# Shaping a nanobody interface against an antibiotic biosynthesis monooxygenase

The target is an antibiotic biosynthesis monooxygenase from Stappiaceae: MTTPCLELVVFKVKDRARARIARRAAQDVVRNYEGFLSWSAYEACDDAGLFADVVMWRDLATAKAAGQKVISDPGFKAIMAEIDGLVSMAHYTADRMVEAETSAAA

The starting nanobody, numbered sequentially rather than by an antibody scheme, is: EVQLVESGGGLVQPGGSLTLSCAASGFPIKFLDMAWYRQAPGKKRELVAGVDILGGTNYMDSVKGRFTISRDNAKNSVYLQMNSLRAEDTAVYYCAAKAPFAEEYPYWGQGTLVTVSS

Co-folded model of the target and the binder:
Amino acid sequence: MTTPCLELVVFKVKDRARARIARRAAQDVVRNYEGFLSWSAYEACDDAGLFADVVMWRDLATAKAAGQKVISDPGFKAIMAEIDGLVSMAHYTADRMVEAETSAAA
Amino acid sequence: EVQLVESGGGLVQPGGSLTLSCAASGFPIKFLDMAWYRQAPGKKRELVAGVDILGGTNYMDSVKGRFTISRDNAKNSVYLQMNSLRAEDTAVYYCAAKAPFAEEYPYWGQGTLVTVSS
């Protein structure tokens, strides 16, 4: 039994249009990495060029291995070149999820 | 491929200062944890100082207050300012790099010799 790992990366990009293209190329290669589950890509609503990535991995070990593998992966070079600065990069496990109650129509 | 080249070593008298440089190529160091190690003759290689991707630093106890690690991501370079040098600081100094969450450093330079002698 594995403990799924959430990787959260928040970063500024040099150019939004180039970064979007580069990010999609990175997703195309990383989706094939061992332990990859999903990559949800976000952009900040009120801060142009601030991006957030939520990547789910089977466990912390596969998340760490992926971090090493991207260093030499040509498919990750373009997004690395567009990142202007890292704001946060860390790994998390789930604590508790609460969903909104489904409202009933009258 | 990450490649690291150290420079700035040499002969210096006790109490002197020296600045070591590590030029990186093949990958931006802004995504790497960087460190300086040293190895004195007949001794095991030991961590001297490290700097992580967020700028956090750490030092071995015997160099605290005397050595300062810094990084310049724009120049893709890492530095070690060594002040108040002692004979015990004589060693080959190595630059090393790793991914931020890796346990070990897979990338190493060739080393630069620092000799502290009267």

All structures and outcomes described here are predictions from a model, and none has been checked by experiment.

## CDR3 and CDR1: the aromatic side chains

The first mutant changes the nanobody's phenylalanine 101 to glutamate, in CDR3, and predicted binding is greatly reduced. In the starting design, Phe101 rests against the target's helical Lys64 and its strand residues Met89, Ala90 and His91. With glutamate, the nanobody cannot be placed reliably on the target. A nearby lysine might seem to invite an acid, but lysine also has a long hydrocarbon stem, and this site probably favors a broad nonpolar partner.

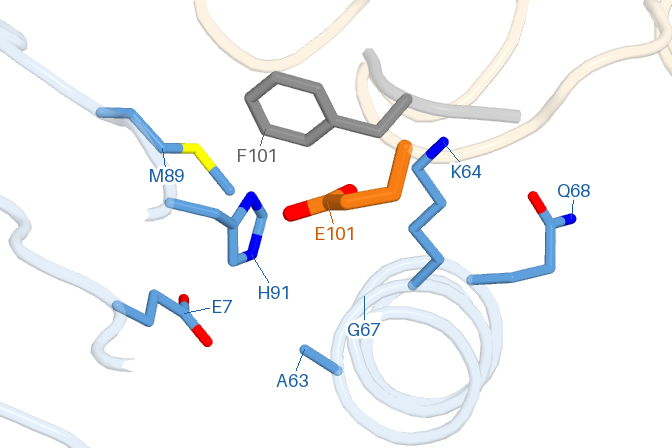
Phenylalanine 101 to glutamate, with the old side chain in gray, the new one in orange and target residues, including Lys64, Met89 and His91, in blue. Dashes in these pictures mark polar contacts in a single prediction; the discussion ignores those that don't recur across predictions.

Changing phenylalanine 31 to isoleucine, in CDR1, gives a mutant that ranks lower than the starting design. Phe31 lies against a hydrophobic patch formed by target Met80, Ile83 and Leu86, whereas the mutant has no dependable docking position. Isoleucine is also hydrophobic, so the ring's reach or flat shape seems to matter.

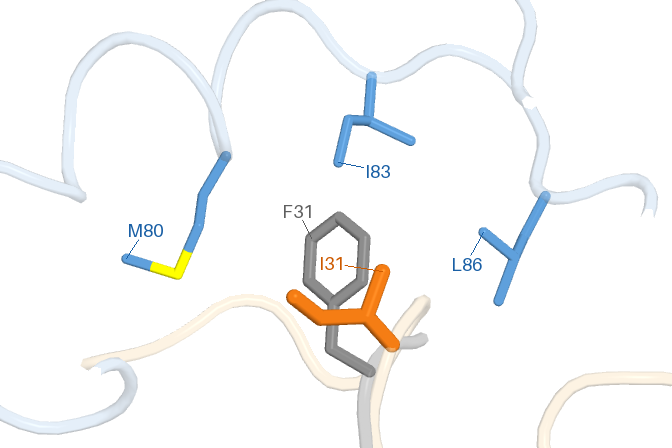
Phenylalanine 31 to isoleucine, beside target Met80, Ile83 and Leu86.

The next mutant combines glycine 56 to serine in CDR2 with alanine 99 to valine and phenylalanine 101 to glycine in CDR3. It is far inferior by the score, so the starting design remains the current lead. Originally, Gly56 makes no lasting contact, Ala99 touches target Gln68, and Phe101 spans helix and strand. The mutant's placement is uncertain. Removal of the ring is a plausible cause, although the three effects cannot be separated.

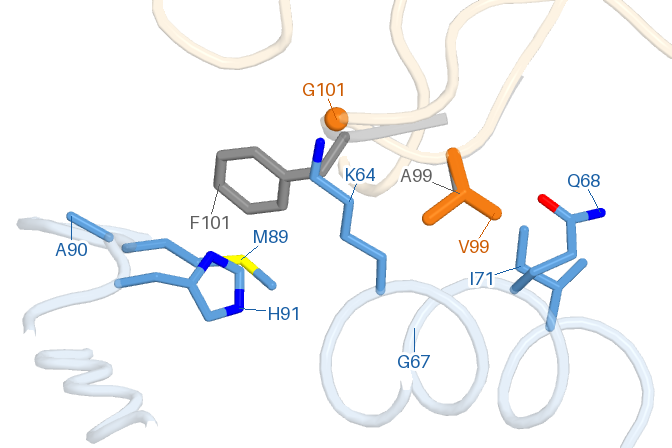
Phenylalanine 101 to glycine and alanine 99 to valine, laid onto the earlier design's pose near target Lys64, Gln68, Ile71 and Met89.

## CDR2 and CDR3 along the target strand

Mutating isoleucine 53 to valine, in CDR2, improves predicted binding, and this mutant becomes the current lead. Ile53 touches target Leu86 and Met89, while valine, one carbon smaller, keeps only Leu86. Losing a contact does not explain a gain. Perhaps the shorter branched side chain fits more easily against the strand.

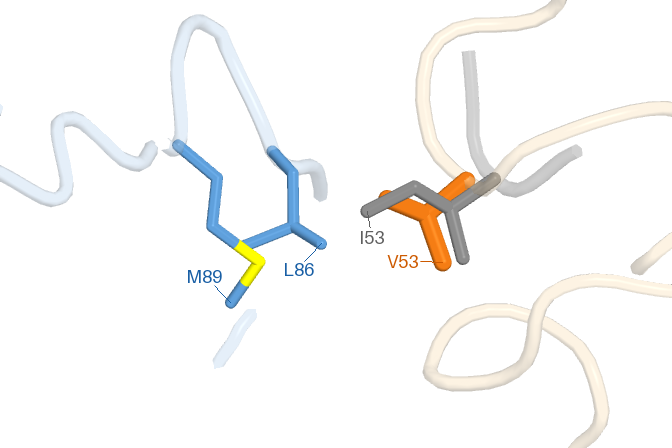
Isoleucine 53 to valine, beside target Leu86 and Met89.

A mutant carrying phenylalanine 27 to glycine, valine 53 to tryptophan and phenylalanine 101 to histidine ranks far lower than the current lead. All three CDRs are affected, and no convincing complex emerges. Glycine removes the CDR1 ring that covers target Ile71 and Met80, tryptophan adds bulk beside target Leu86, and histidine offers a smaller, more polar ring to target Lys64, Met89 and His91. Any of these could contribute.

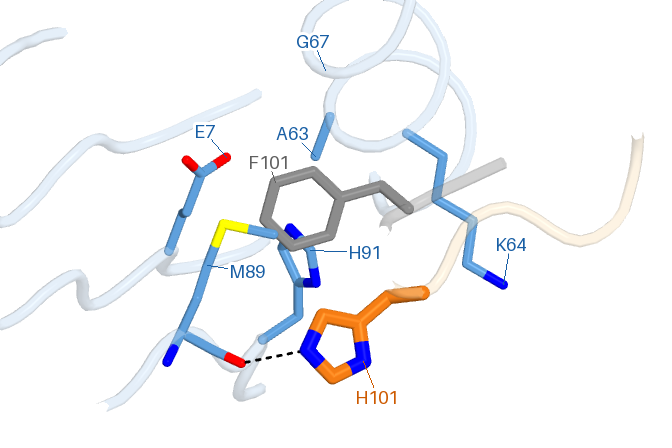
Phenylalanine 101 to histidine, with target Lys64, Met89 and His91.

With phenylalanine 101 to tyrosine alone, predicted binding is reduced. Tyr101 keeps target Met89 and His91, adds Ala90 and forms a hydrogen bond to the Met89 backbone, but it loses Lys64. Elsewhere, nanobody Phe31 and Ala102 gain contacts with target Leu86 and Gln68, respectively. These additions bring no net benefit, possibly because taking a hydroxyl out of water costs more than the hydrogen bond returns.

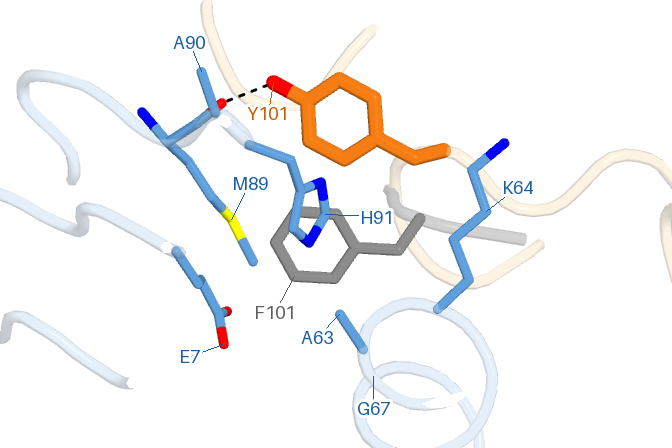
Phenylalanine 101 to tyrosine, among target Lys64, Met89, Ala90 and His91.

## The target's loop and helical face

Together, lysine 30 to isoleucine in CDR1, and alanine 99 to valine and glutamate 103 to serine in CDR3, leave predicted binding essentially unchanged, and they are not carried forward. Lys30 forms a hydrogen bond to the backbone of target Ile83, in a loop, but sits near the like charge of target Lys14. Ile30 has neither interaction and touches target Asp84 instead. Val99 meets target Gln68 and Ile71, as alanine does in the current lead. Ser103 gives up a salt bridge to target Lys64, and nanobody Leu32 loses target Ile71. Gains and losses may be cancelling.

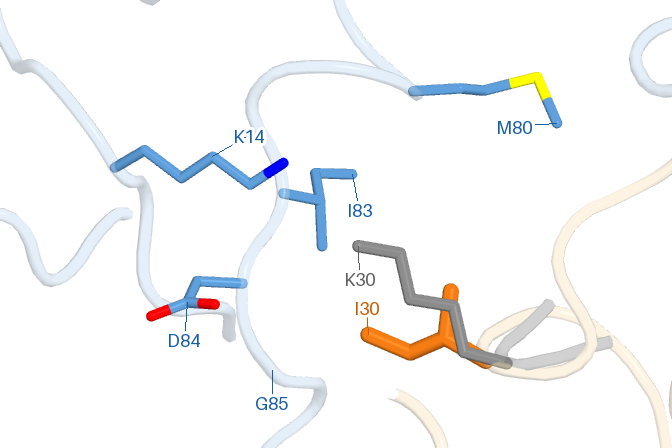
Lysine 30 to isoleucine, near target Lys14, Ile83 and Asp84.

## The strand from Leu86 to His91 and its surroundings

Another mutant joins leucine 54 to aspartate in CDR2 with phenylalanine 101 to leucine and tyrosine 107 to methionine in CDR3. It ranks far lower. In the current lead, Leu54 lies on target Leu86 and Ser88, Phe101 occupies its site by target Met89, and Tyr107 only grazes target Gln68 and Ile71. The model finds no trustworthy arrangement for the mutant, and the loss cannot be assigned to one mutation.

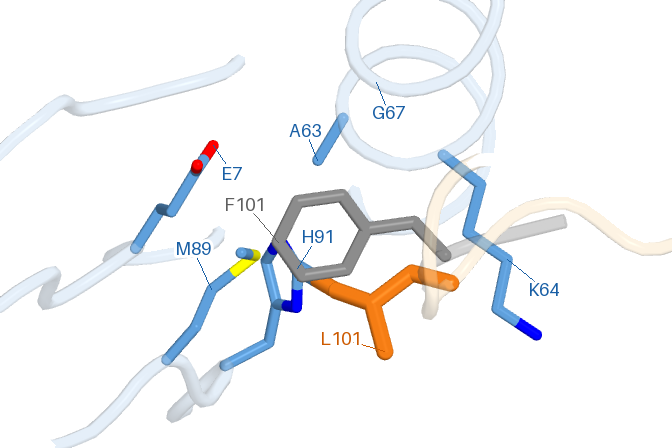
Phenylalanine 101 to leucine, with target Lys64, Met89 and His91.

The single mutation of phenylalanine 101 to aspartate sharply reduces predicted binding. Asp101 still touches target Lys64 and His91 but no longer reaches Met89, and a new contact between nanobody Ala102 and target Gln68 does not compensate. Like glutamate, aspartate appears to be a poor substitute for the ring's nonpolar surface.

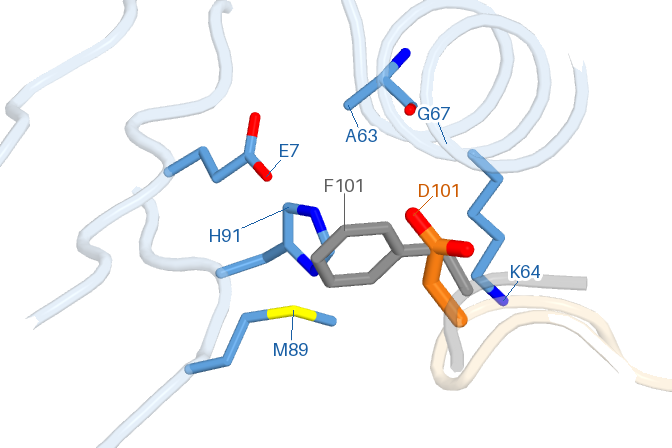
Phenylalanine 101 to aspartate, with target Lys64, Met89 and His91.

Taken alone, leucine 54 to aspartate is far inferior to the current lead by the score. Leucine's contacts with target Leu86 and Ser88 vanish, and aspartate finds no stable partner. The effect spreads: nanobody Val53 leaves target Leu86, and nanobody Lys30 moves away from target Ile83 and Lys14. Meanwhile, nanobody Val2, Phe31 and Ala102 pick up target Ile71, Leu86 and Gln68, respectively. This pattern suggests that a charge beside the hydrophobic part of the strand shifts the whole binder.

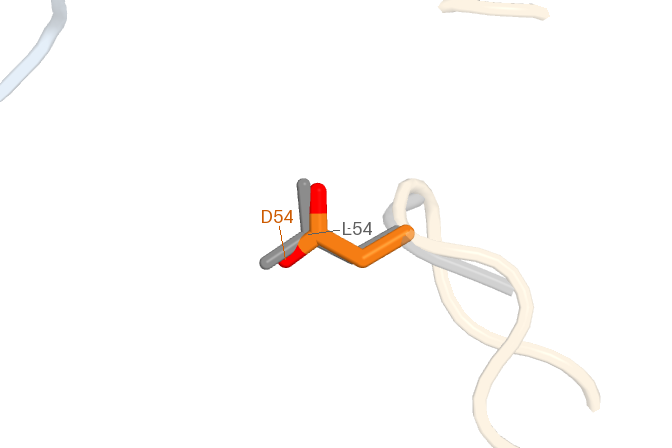
Leucine 54 to aspartate, with the old binder laid onto the new pose and no target residue near enough to draw.

Next come lysine 30 to leucine, leucine 54 to valine and glutamate 104 to aspartate, one in each CDR. The mutant ranks higher and becomes the current lead, with all three mutations added to Val53. Leu30 trades the backbone hydrogen bond for packing against target Ile83 and Gly85, and removes the positive charge near target Lys14. Val54 keeps target Leu86 and Ser88 and adds Val87. Neither acid at position 104 holds a contact. The gain comes even though nanobody Leu32 loses target Ile71 and nanobody Glu103 loses its salt bridge to target Lys64. Positions 30 and 54 are plausible contributors, but this mutant isolates neither.

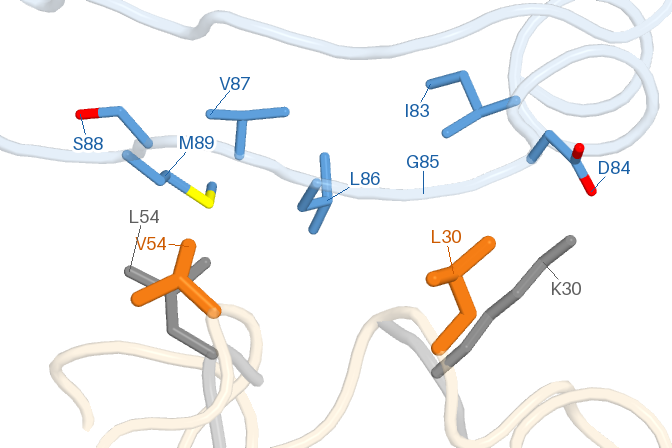
Leucine 54 to valine and lysine 30 to leucine, along target residues Ile83 to Met89.

## CDR3 against the target helix

Alanine 99 to valine, now on its own, improves predicted binding and joins the current lead. In the preceding design, Ala99 touches only target Gln68, whereas valine reaches Ile71 as well. Its two extra methyl groups probably fill space against the helix. The same mutation appeared earlier in one mutant that ranked far lower and one that ranked about the same, so a combination can say little about its individual parts.

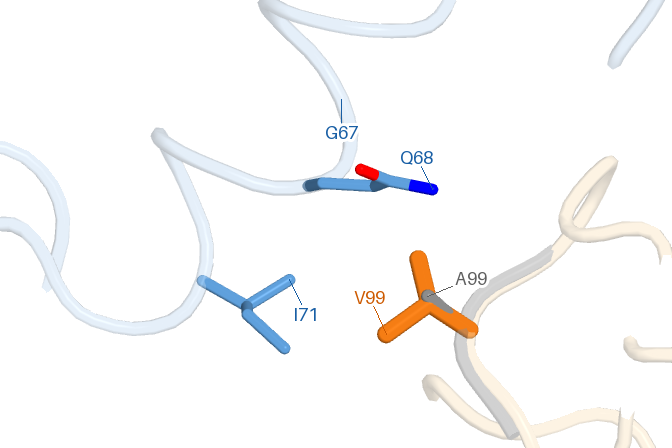
Alanine 99 to valine, facing target Gly67, Gln68 and Ile71.

## Side chains facing the strand

Mutating valine 54 to phenylalanine greatly reduces predicted binding. The ring retains target Leu86, Val87 and Ser88 and extends to Met89. Nanobody Phe31 also gains target Leu86, and nanobody Tyr107 forms a hydrogen bond to target Gln68. These contacts do not account for the drop, though a rigid ring may be harder to accommodate here than valine or leucine.

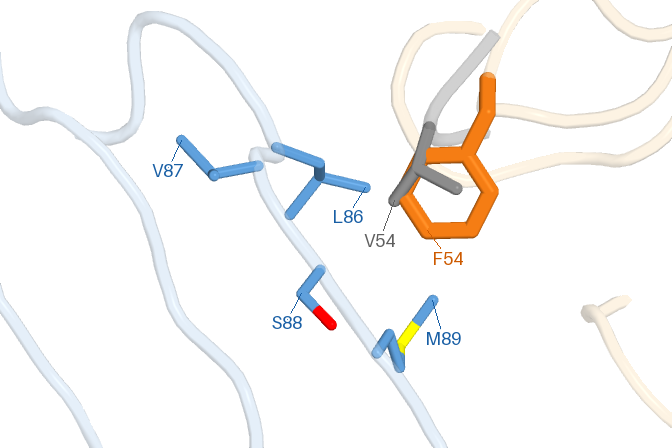
Valine 54 to phenylalanine, beside target Leu86, Val87, Ser88 and Met89.

Phenylalanine 101 to tyrosine, repeated in the current lead, again ranks lower. This time both rings touch the same target residues, Lys64, Met89 and His91, so the contacts offer no explanation. The matching result in two backgrounds suggests a cost of the hydroxyl itself, whether or not the Lys64 contact survives.

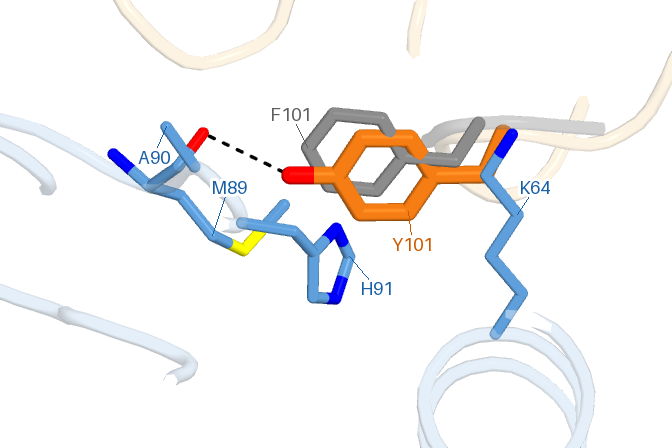
Phenylalanine 101 to tyrosine, with target Lys64, Met89, Ala90 and His91.

The mutant with valine 53 to leucine is far inferior by the score. Val53 sits against target Leu86, while the leucine version has no well-defined position on the target. Valine and isoleucine both branch at the beta carbon, and leucine branches one carbon farther out. The site therefore seems to select for shape among similarly hydrophobic side chains.

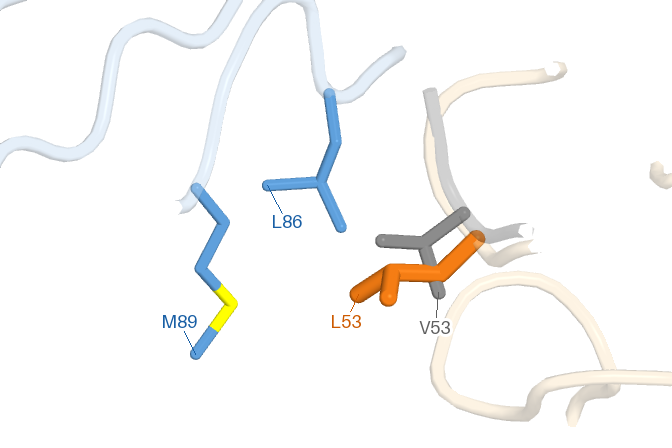
Valine 53 to leucine, near target Leu86 and Met89.

For valine 54 to tyrosine, predicted binding is much reduced. Valine's packing along target Leu86, Val87 and Ser88 gives way to a complex too uncertain to interpret. Together with the phenylalanine result, this suggests that aromatic bulk is poorly tolerated here.

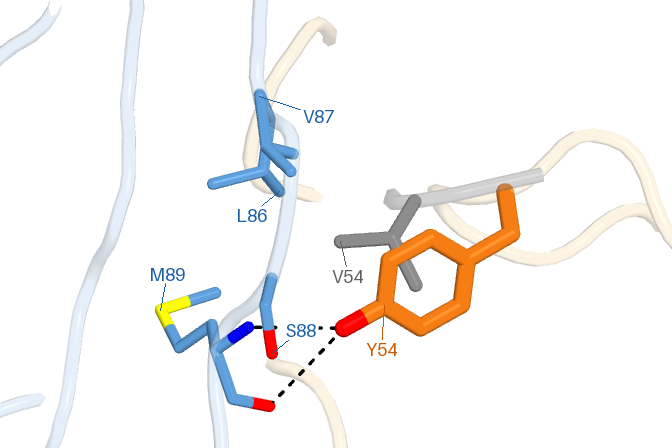
Valine 54 to tyrosine, beside target Leu86, Val87, Ser88 and Met89.

## CDR1 beside the target loop

Changing leucine 30 to methionine leaves predicted binding about the same, and the current lead keeps leucine. Met30 holds the contact with target Ile83 but not the one with Gly85. An uncharged side chain of similar size appears to be sufficient.

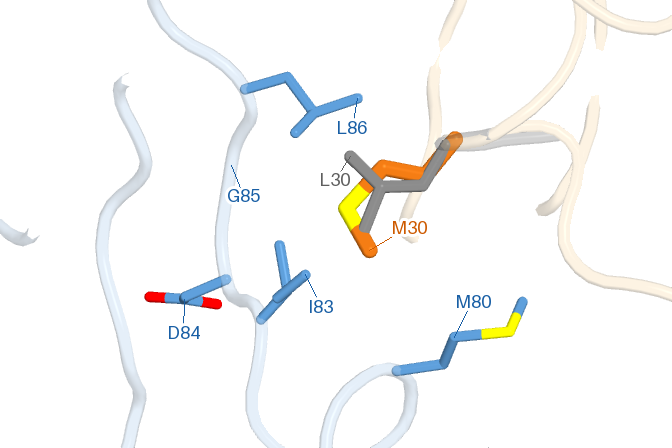
Leucine 30 to methionine, near target Met80, Ile83 and Gly85.

Reverting leucine 30 to lysine produces a mutant that ranks lower. The hydrogen bond to the backbone of target Ile83 returns, but packing on Ile83 and Gly85 is lost and a positive charge again lies near target Lys14. This comparison isolates position 30 and supports a role for leucine in the earlier gain, probably through better packing, less repulsion or both.

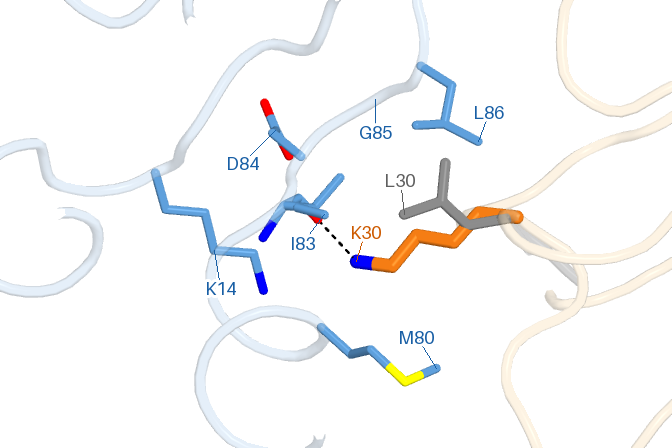
Leucine 30 to lysine, near target Lys14, Ile83 and Gly85.

## The whole interface

The best design overall carries lysine 30 to leucine, isoleucine 53 to valine, leucine 54 to valine, alanine 99 to valine and glutamate 104 to aspartate. It ranks far higher than the starting nanobody, and its interface is predicted with confidence.

Its sequence is: EVQLVESGGGLVQPGGSLTLSCAASGFPILFLDMAWYRQAPGKKRELVAGVDVVGGTNYMDSVKGRFTISRDNAKNSVYLQMNSLRAEDTAVYYCAAKVPFAEDYPYWGQGTLVTVSS

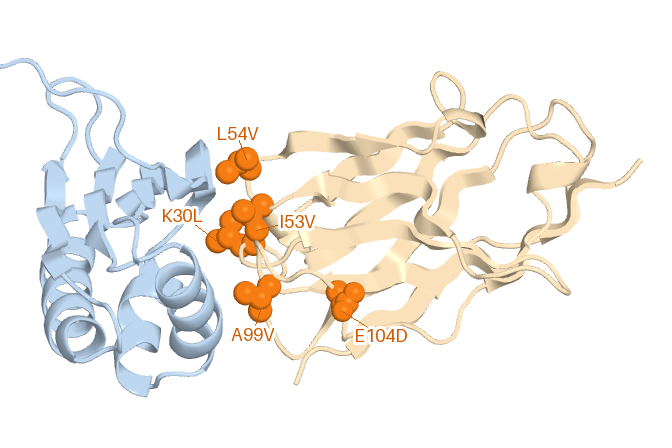
The whole final complex, with the target in pale blue, the nanobody in pale orange and the side chains that differ from the start as orange spheres.

The predictions favor a largely hydrophobic binding surface spread over all three CDRs. In CDR1, Phe27 covers target Ile71 and Met80, Phe31 covers target Met80 and Ile83, and position 30 suits leucine or methionine beside target Ile83. In CDR2, compact valines at 53 and 54 fit the target strand around Leu86, although valine's advantage over leucine at 54 is never isolated. In CDR3, Val99 meets target Gln68 and Ile71, Pro100 touches target Met89, and position 101 favors phenylalanine against target Lys64, Met89 and His91.

The same predictions argue against acids at nanobody positions 54 and 101, aromatic rings at 54, leucine at 53, isoleucine at 31, tyrosine at 101 and lysine at 30. On this surface, they favor nonpolar side chains of closely matched shape over added bulk or an extra hydrogen bond.